# Editing a minibinder against Glr3388

The target was the Glr3388 protein from Gloeobacterales.

Target sequence: MVTMKRRALAGALAAAVAGWPVTASTGKPQLLEFWASWCGVCRAMEPTMAALKERWGKQVDIRIVDVDEPENAALVRRYKIFGTATFVLLDGRGKEAYRGSGQIPQTVFESEFKKVL

Starting binder sequence: DELDVTDEYLRDHLRLIDNFDPERNGMQVIMHAQFTIHIMLRRFRKHGATPDLKRKVRRLYEGLRRLVRRFPNDPDVRDVYDLIEELYRLVNQ

Here is the predicted structure of the unmutated complex.
């Protein structure tokens, strides 16, 4: 056997995190995508993220966190990010409600949004 | 205020590489490897081939070399191996 099969593992790590001073937000949930220009899975997820922003952007603040930007290093460390294409959903109080990585179906995000709206 | 690959992080990552399972954790291991190599490359560009960086690149290179020998025809495994091999050459020029 010489072919590796790639599997998307959605929602593997969920943790509640206290509110974040830099992202101190009230009322509106945030979806953070930890992203980089060299991330192939991130590129594969572009249509899903565009659809989410089109449909939910007024209700959920969808934010790309470029891991190569120095000002984002604290966020990467705070959320213990060990790979790009990691998605963290914060509720309206800034508390971590869900986390997943890889190719996540749009319907999974939509289900999680409904739980925090 | 720059990301760094600590010895603790690298130890944990090498354990993930040695426990690579293409059906269970393969995507996660590949993504972690790409991320780790990128952090190391960025630090190389900024600080050069410090002794600490050379040691860490060598450890990751050896780990990914074991992985590519186990999965020689996996394109994602080959891609990350090609990346670390190039970085290994750069820091040891």
């Amino acid at each position: 056997m010489v072919t590796m099969k790639r599997r998307a593992l959605a929602g593997a790590l969920a943790a509640a995190v206290a509110g974040w001073p830099v992202t101190a937000s009230t009322g509106k949930p945030q979806l953070l995508e930890f992203w980089a220009s060299w991330c192939g899975v991130c590129r594969a997820m572009e249509p899903t993220m565009a659809a989410l922003k089109e449909r939910w952007g007024k209700q959920v603040d969808i934010r790309i966190v470029d891991v190569d930007e120095p000002e984002n290093a604290a966020l990467v460390r705070r959320y213990k990010i060990f790979g790009t294409a990691t998605f963290v959903l914060l509720d309206g109080r800034g508390k971590e409600a869900y986390r997943g990585s890889g190719q996540i179906p749009q319907t999974v995000f939509e289900s999680e949004f409904k739980k925090v709206l | 205020d720059e990301l760094d690959v600590t010895d603790e992080y690298l130890r944990d990552h090498l354990r993930l590489i040695d426990n690579f399972d293409p059906e269970r954790n393969g995507m996660q291991v590949i993504m972690h490897a790409q991320f780790t190599i990128h952090i190391m490359l960025r630090r190389f560009r900024k600080h050069g081939a410090t002794p600490d960086l050379k040691r860490k690149v060598r450890r990751l290179y050896e780990g990914l070399r074991r992985l590519v020998r186990r999965f020689p025809n996996d394109p994602d495994v080959r891609d990350v191996y090609d990346l670390i091999e190039e970085l290994y050459r750069l820091v040891n020029q």

All structures and effects on binding described here were computational predictions, and none was measured.

## Binder helices 4 and 1

The first candidate carried Asp76→Glu in binder helix 4, where the aspartate had no lasting contact with the target. Placed in the starting design, this edit left predicted binding about where it was. The glutamate found no steady partner either, although the binder's modelled pose shifted. Keeping the same charge at a site outside the interface probably changed little that mattered. The starting design remained the reference, meaning the best design so far and the one on which the next edit was made.

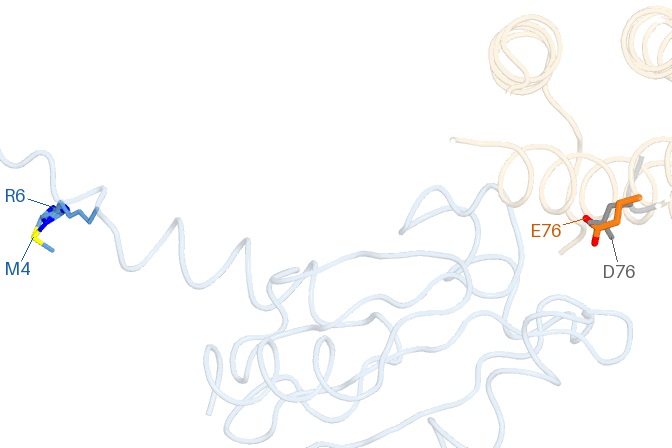
Binder edit Asp76→Glu, with the old side chain in gray, the new one in orange, and target Met4 and Arg6 in blue. Dashes in these pictures mark polar contacts in a single prediction; the description keeps to bonds found in a majority of the models.

Next came Tyr9→Asp in binder helix 1, where the tyrosine had rested against target Phe82. With this edit, predicted binding improved, and the candidate became the reference. Asp9 still touched Phe82, and binder Asp1 picked up a contact with target Ala73. A large aromatic ring was apparently unnecessary at position 9. The smaller side chain may have let the binder settle a little differently, though the added negative charge could also have contributed.

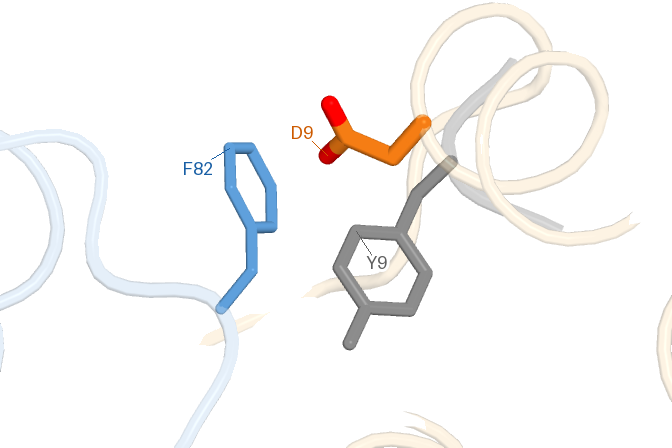
Binder edit Tyr9→Asp beside target Phe82.

Asp9→Glu then lengthened that new binder side chain against target Phe82 by one methylene. Binding held steady, according to the model. Glu9 touched the same ring, which suggested that the site accepted either acidic residue and gained nothing from extra reach. The reference kept Asp9.

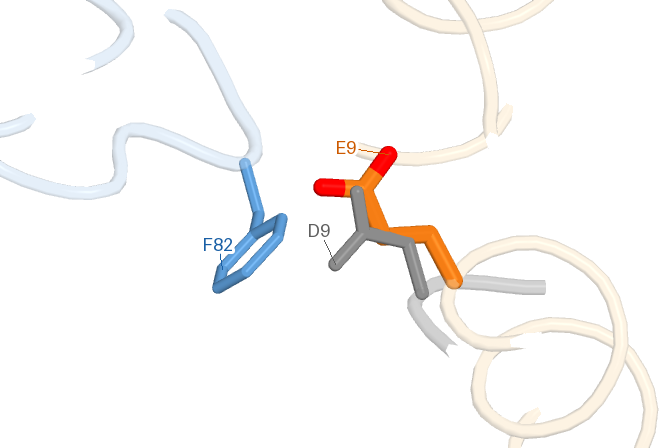
Binder edit Asp9→Glu beside target Phe82.

## Helix 2 against target Trp38 and Phe82

Binder His38, in helix 2, lay against target Trp38 and hydrogen-bonded to target Asp68. The His38→Leu candidate was predicted to bind far worse and was dropped. The model could not place it on the target with confidence, so there were no new contacts to interpret. Leucine offers hydrophobic surface, but it lacks the flat shape and polar nitrogens of histidine, a combination that plausibly suited a spot between an indole and a carboxylate.

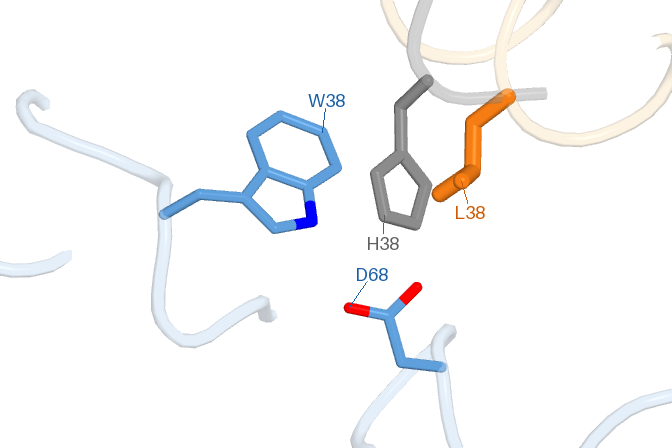
Binder edit His38→Leu with target Trp38 and Asp68.

On the same binder helix, His32→Leu replaced a histidine that leaned on target Phe82. By the model's reckoning, this candidate was a much weaker binder than the reference, and no reliable bound arrangement emerged. Leucine beside phenylalanine looks reasonable on paper, but hydrophobicity alone did not seem to be what this position needed. In the starting design His32 had also hydrogen-bonded to the Phe82 backbone, a hint that its surroundings were partly polar.

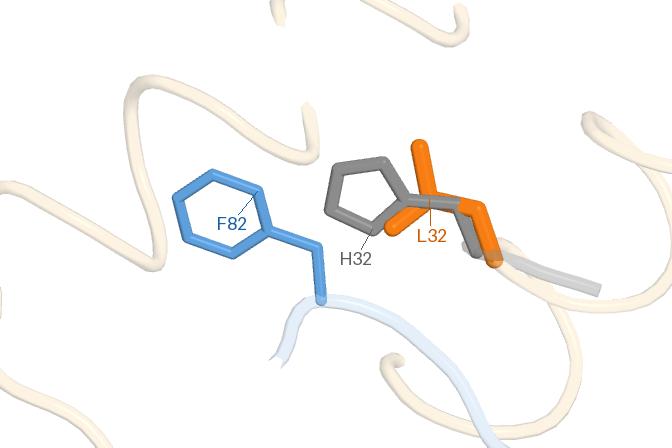
Binder edit His32→Leu beside target Phe82.

His38→Val returned to the binder histidine that contacted target Trp38 and Asp68. With valine there, the complex was expected to be far less stable. As with leucine, the binder's position on the target became uncertain. Valine is short, has no side-chain hydrogen-bonding group, and branches at the beta carbon, which helices tend to disfavor. Since the helix-friendly leucine had also failed, losing the imidazole seemed a likelier explanation than helix stability alone.

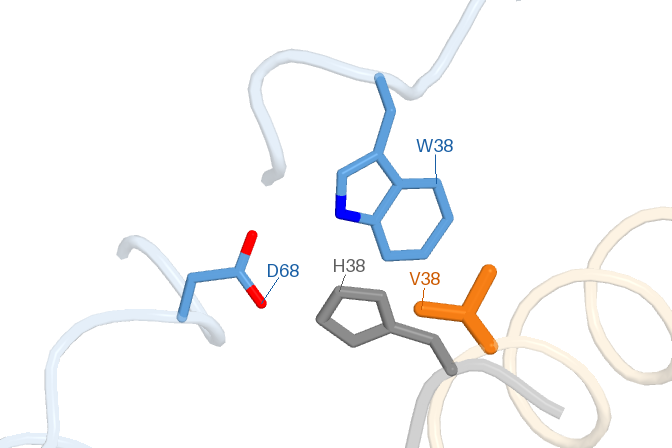
Binder edit His38→Val with target Trp38 and Asp68.

Binder Phe35 sat on a patch formed by target Val67, Phe82 and Gly83. Phe35→Asn, when placed in the reference, shifted predicted binding sharply for the worse. The model gave no trustworthy pose for this candidate. A glycine leaves room for a ring to lie close to the backbone, and the neighboring valine and phenylalanine supply nonpolar surface. A small polar amide probably could neither fill that space nor repay the cost of shedding its water.

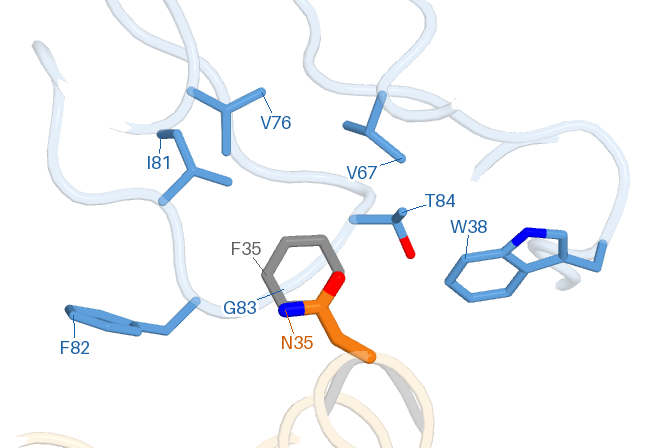
Binder edit Phe35→Asn, laid onto the earlier design's pose, with target residues including Val67, Phe82 and Gly83.

## The N-terminus and the contact face of helix 2

At the binder's N-terminus, Asp1 touched target Ala73 and formed a salt bridge with target Arg77. As for Asp1→Glu, computed binding was essentially unaffected. Glu1 lay against Arg77, without the salt bridge or the Ala73 contact. A negative charge near the arginine may have been enough, even without that exact pairing. Asp1 stayed in the reference.

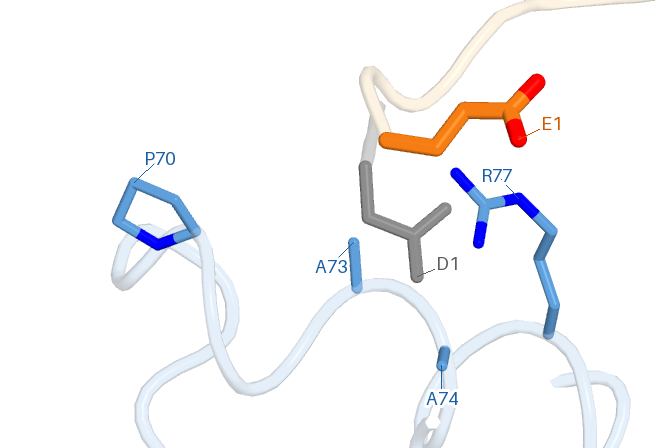
Binder edit Asp1→Glu with target Pro70, Ala73, Ala74 and Arg77.

The next candidate tried His32→Arg, at the binder histidine resting on target Phe82. Binding rose substantially, per the model, and this became the reference, carrying both Asp9 and Arg32. The arginine still packed against Phe82, while binder His38 lost its hydrogen bond to target Asp68, so the contacts did not explain the size of the gain. One possibility was that arginine could lay its flexible chain or flat guanidinium against the ring while keeping a polar, solvated end, something leucine could not offer.

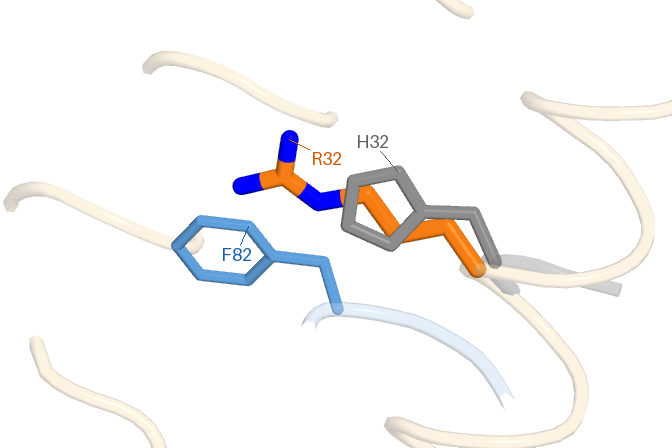
Binder edit His32→Arg beside target Phe82.

In this reference, binder Phe35 contacted target Trp38, Val67, Ile81, Phe82 and Gly83. The Phe35→Tyr candidate, which added only a hydroxyl, was predicted to bind worse and was set aside. Tyr35 kept Val67, Phe82 and Gly83 but no longer touched Trp38 or Ile81. Binder His38 gained hydrogen bonds to target Trp38 and Asp68, which did not make up the difference. The hydroxyl probably fitted poorly in the largely nonpolar patch and nudged the ring out of place.

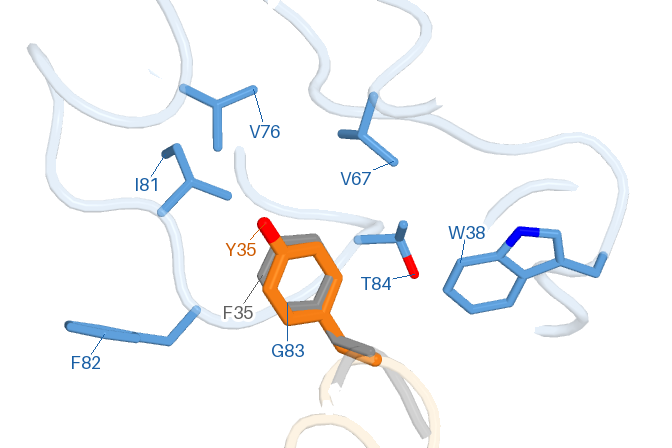
Binder edit Phe35→Tyr among target residues including Trp38, Val67, Ile81, Phe82 and Gly83.

Phe35→Gln exchanged the binder's ring on that same patch for a flexible amide. The model judged this candidate a far weaker binder than the reference and could not settle on how it docked. Glutamine reaches farther than asparagine, yet both failed badly. Taken with the milder loss for tyrosine, this suggested that the patch needed a bulky nonpolar group, preferably without a polar tip.

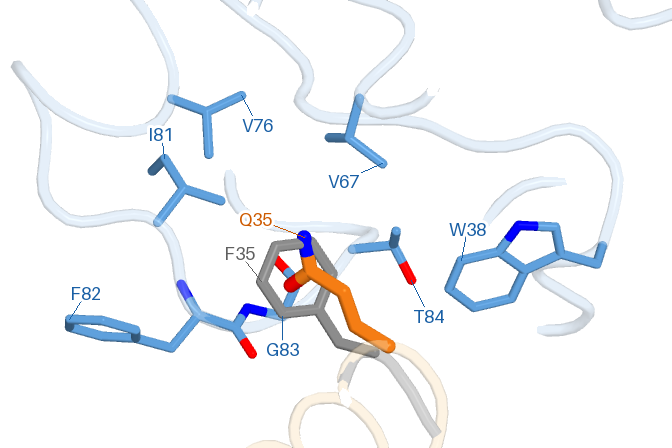
Binder edit Phe35→Gln among target residues including Trp38, Val67, Ile81, Phe82 and Gly83.

His38→Tyr changed a binder residue whose only steady contact in the reference was now with target Trp38. Once the binder acquired this tyrosine, the complex was predicted to be much less stable. Locally the fit looked attractive, since Tyr38 packed against target Trp38 and Asp68 and hydrogen-bonded to the latter. Elsewhere, however, binder Asp1, Met31 and Phe35 lost their contacts with target Ala73, Val41 and Trp38, respectively. The larger ring may have made its own contacts by levering the rest of the binder away. Histidine seemed to offer a mix of compactness, flatness and polarity that leucine, valine and tyrosine each lacked in part.

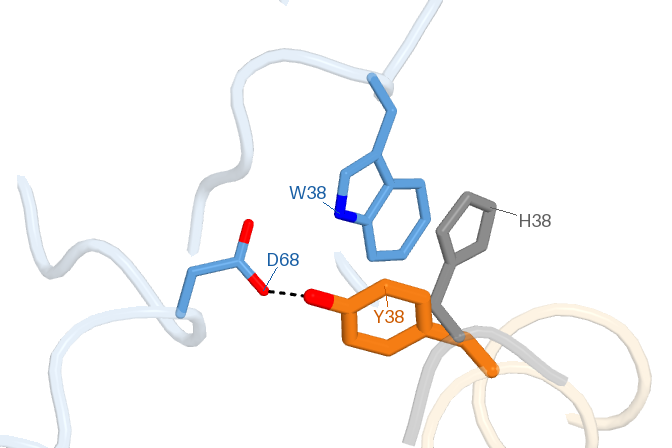
Binder edit His38→Tyr with target Trp38 and Asp68.

## The N-terminal loop beside target Ala73 and Arg77

Binder Glu2 only grazed target Ala73 and Arg77. Putting Glu2→Asp into the reference moved predicted binding in an unfavorable direction. Asp2 retained just a faint contact with Arg77. The charge was unchanged, so the shorter reach or a change in the loop's preferred shape may have been responsible, but contacts this marginal gave no firm explanation.

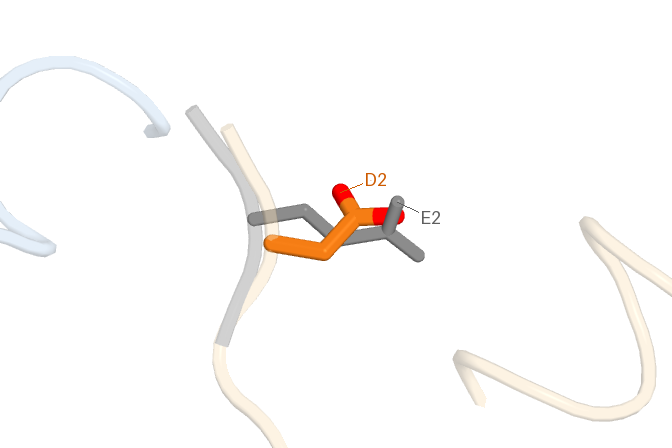
Binder edit Glu2→Asp, with no target residue near enough to be drawn.

Glu2→Asn made the same lightly contacting binder residue both shorter and neutral. In this case, modelled binding suffered heavily. Asn2 brushed target Pro70, Ala73 and Arg77, binder Asp1 lost its contact with Ala73, and binder His38 gained hydrogen bonds to target Trp38 and Asp68. Asparagine is about the size of aspartate, so its larger penalty pointed toward charge. Glu2 may have been attracted to Arg77 without needing a close salt bridge.

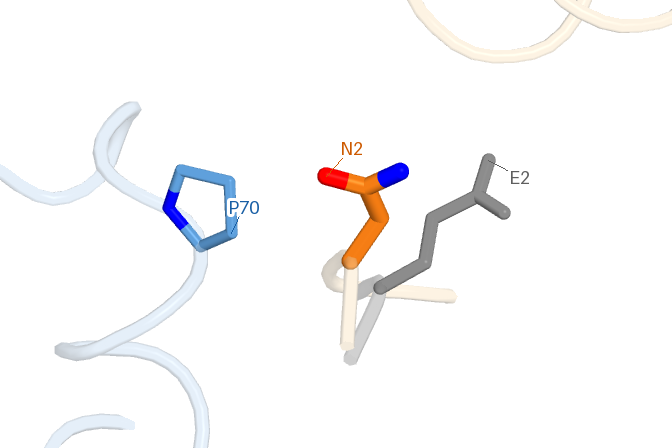
Binder edit Glu2→Asn near target Pro70.

Asp1→Tyr put an aromatic ring in place of the binder aspartate that touched target Ala73 and paired with target Arg77. Binding fell steeply in the prediction. Tyr1 lay on target Ala73 and Ala74, but the salt bridge was gone. Binder Met31 and Phe35 also lost touch with target Val41 and Trp38, respectively, while binder His38 again gained hydrogen bonds to target Trp38 and Asp68. Because glutamate had been tolerated here without a salt bridge, the likely trouble was the loss of negative charge, the added bulk, or both.

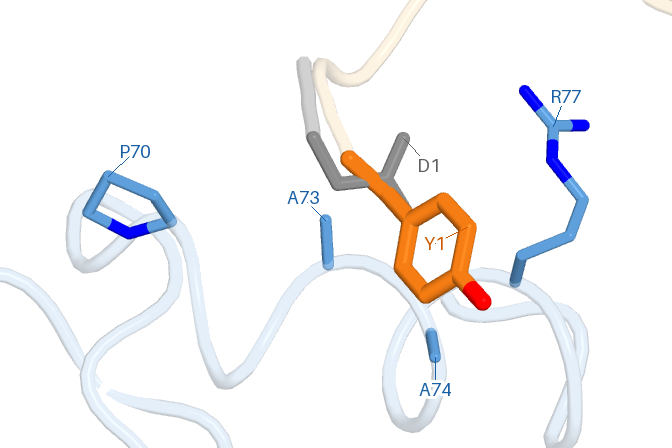
Binder edit Asp1→Tyr with target Pro70, Ala73, Ala74 and Arg77.

## Helix 2 and the loop leading into it

Binder Arg24 lay in the loop just before helix 2 and made no persistent contact with the target. The Arg24→Pro candidate was a keeper, predicted to bind better, and Pro24 joined Asp9 and Arg32 in the reference. The proline had no steady target contact either, but hydrogen bonds appeared elsewhere: a backbone-mediated one between binder Glu2 and target Arg77, and another between binder Gln28 and target Ser101. Proline restricts the backbone, so it may have steadied the entry into helix 2 and helped present that helix to the target. Removing a positive charge could also have played a part.

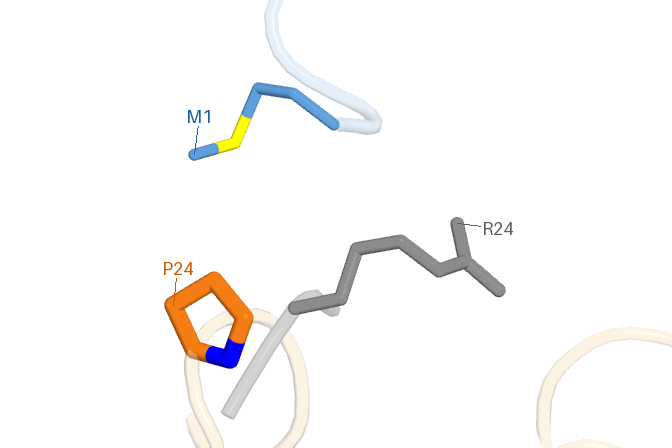
Binder edit Arg24→Pro with target Met1.

Next door, Asn25→Tyr altered a binder residue at the start of helix 2 that had no regular partner on the target. By the model's estimate, this candidate bound more weakly than the reference. Tyr25 found no partner either, and binder Gln34 lost its hydrogen bond to the backbone of target Trp38. The effect was presumably indirect, perhaps because a bulky ring disturbed how the helix began.

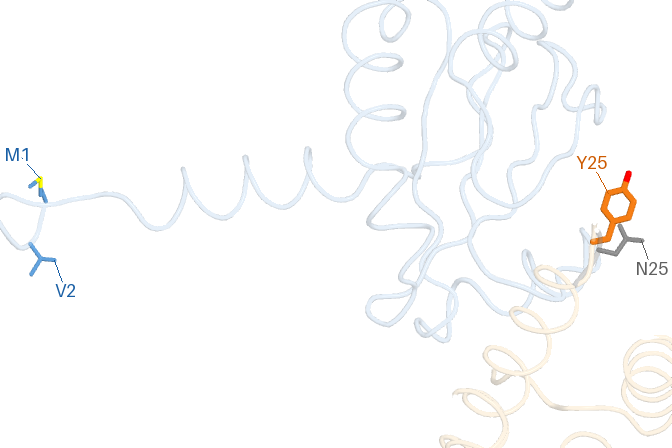
Binder edit Asn25→Tyr with target Met1 and Val2.

Asn25→Glu placed an acid at the same non-contacting binder position. With this edit, the complex was expected to be about as stable as before. Glu25 likewise made no steady contact with the target. Glutamate is generally comfortable in the first turn of a helix, which may explain why it was tolerated where tyrosine was not. The reference kept Asn25.

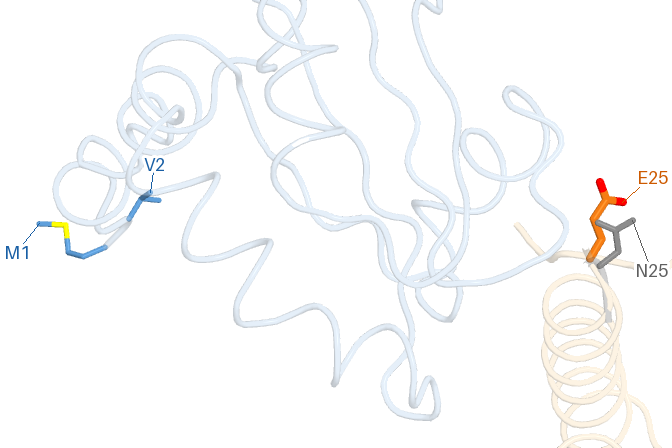
Binder edit Asn25→Glu with target Met1 and Val2.

Arg32→Trp swapped the binder arginine lying against target Phe82 for a large aromatic side chain. Introduced into the reference, it made predicted binding far worse. Trp32 still contacted Phe82, but binder Gln34 lost both its packing and its hydrogen bond with target Trp38, and binder Asp1 came away from target Ala73. The rigid indole may have displaced the helix, and it also removed the positive charge. Together with the leucine result, this suggested that position 32 preferred a polar side chain able to lie against a ring.

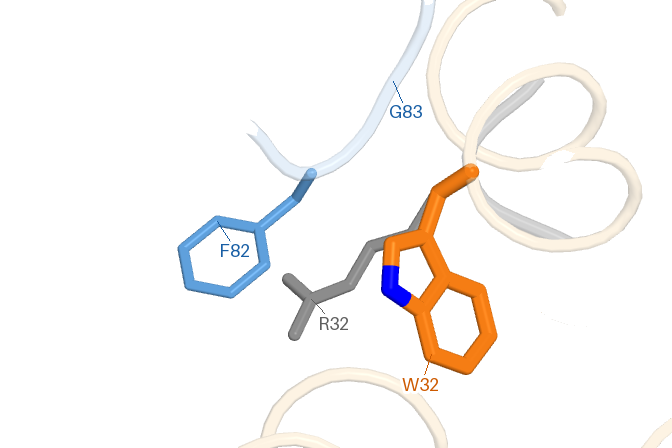
Binder edit Arg32→Trp with target Phe82 and Gly83.

## The whole interface

The best design overall carried Tyr9→Asp, His32→Arg and Arg24→Pro. It was predicted to bind far better than the starting design, and its interface was modelled with confidence.

Final binder sequence: DELDVTDEDLRDHLRLIDNFDPEPNGMQVIMRAQFTIHIMLRRFRKHGATPDLKRKVRRLYEGLRRLVRRFPNDPDVRDVYDLIEELYRLVNQ

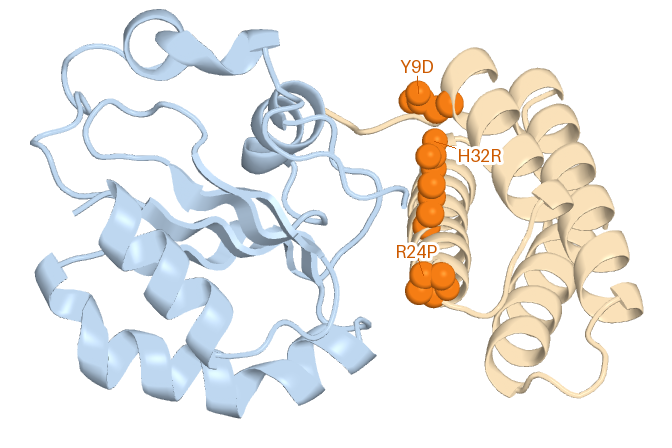
The final complex, with the target in pale blue, the binder in pale orange, and the changed binder side chains Asp9, Pro24 and Arg32 as orange spheres.

The predictions favored an interface built around binder helix 2. Position 35 did best with phenylalanine, on the patch of target Trp38, Val67, Ile81, Phe82 and Gly83. Binder position 38 preferred a compact histidine against target Trp38, and position 32 a long, flexible arginine against target Phe82. Around these, binder Met31 covered target Val41 and Ala85, binder Gln28 and Gln34 hydrogen-bonded to target Ser101 and the Trp38 backbone, and binder Arg42 formed a salt bridge with target Asp68. Those supporting residues were never edited, so their importance remained untested, as did that of binder Leu3 on target Ala73 and Val76.

Outside that contact face, the model favored an acidic binder N-terminus near target Arg77, with aspartate or glutamate at position 1 and glutamate at position 2. It also preferred either acid to tyrosine at binder position 9, and proline to arginine at position 24.

The predictions argued against polar replacements for binder Phe35, aliphatic replacements at positions 32 and 38, and neutral residues at positions 1 and 2. Every edit that introduced tyrosine or tryptophan lowered predicted binding. Extra hydrogen bonds were an unreliable guide too, since binder His38 gained them in several candidates that fared worse. What the model appeared to reward was a side chain that suited its own site while leaving the rest of helix 2 and the N-terminal loop seated on the target.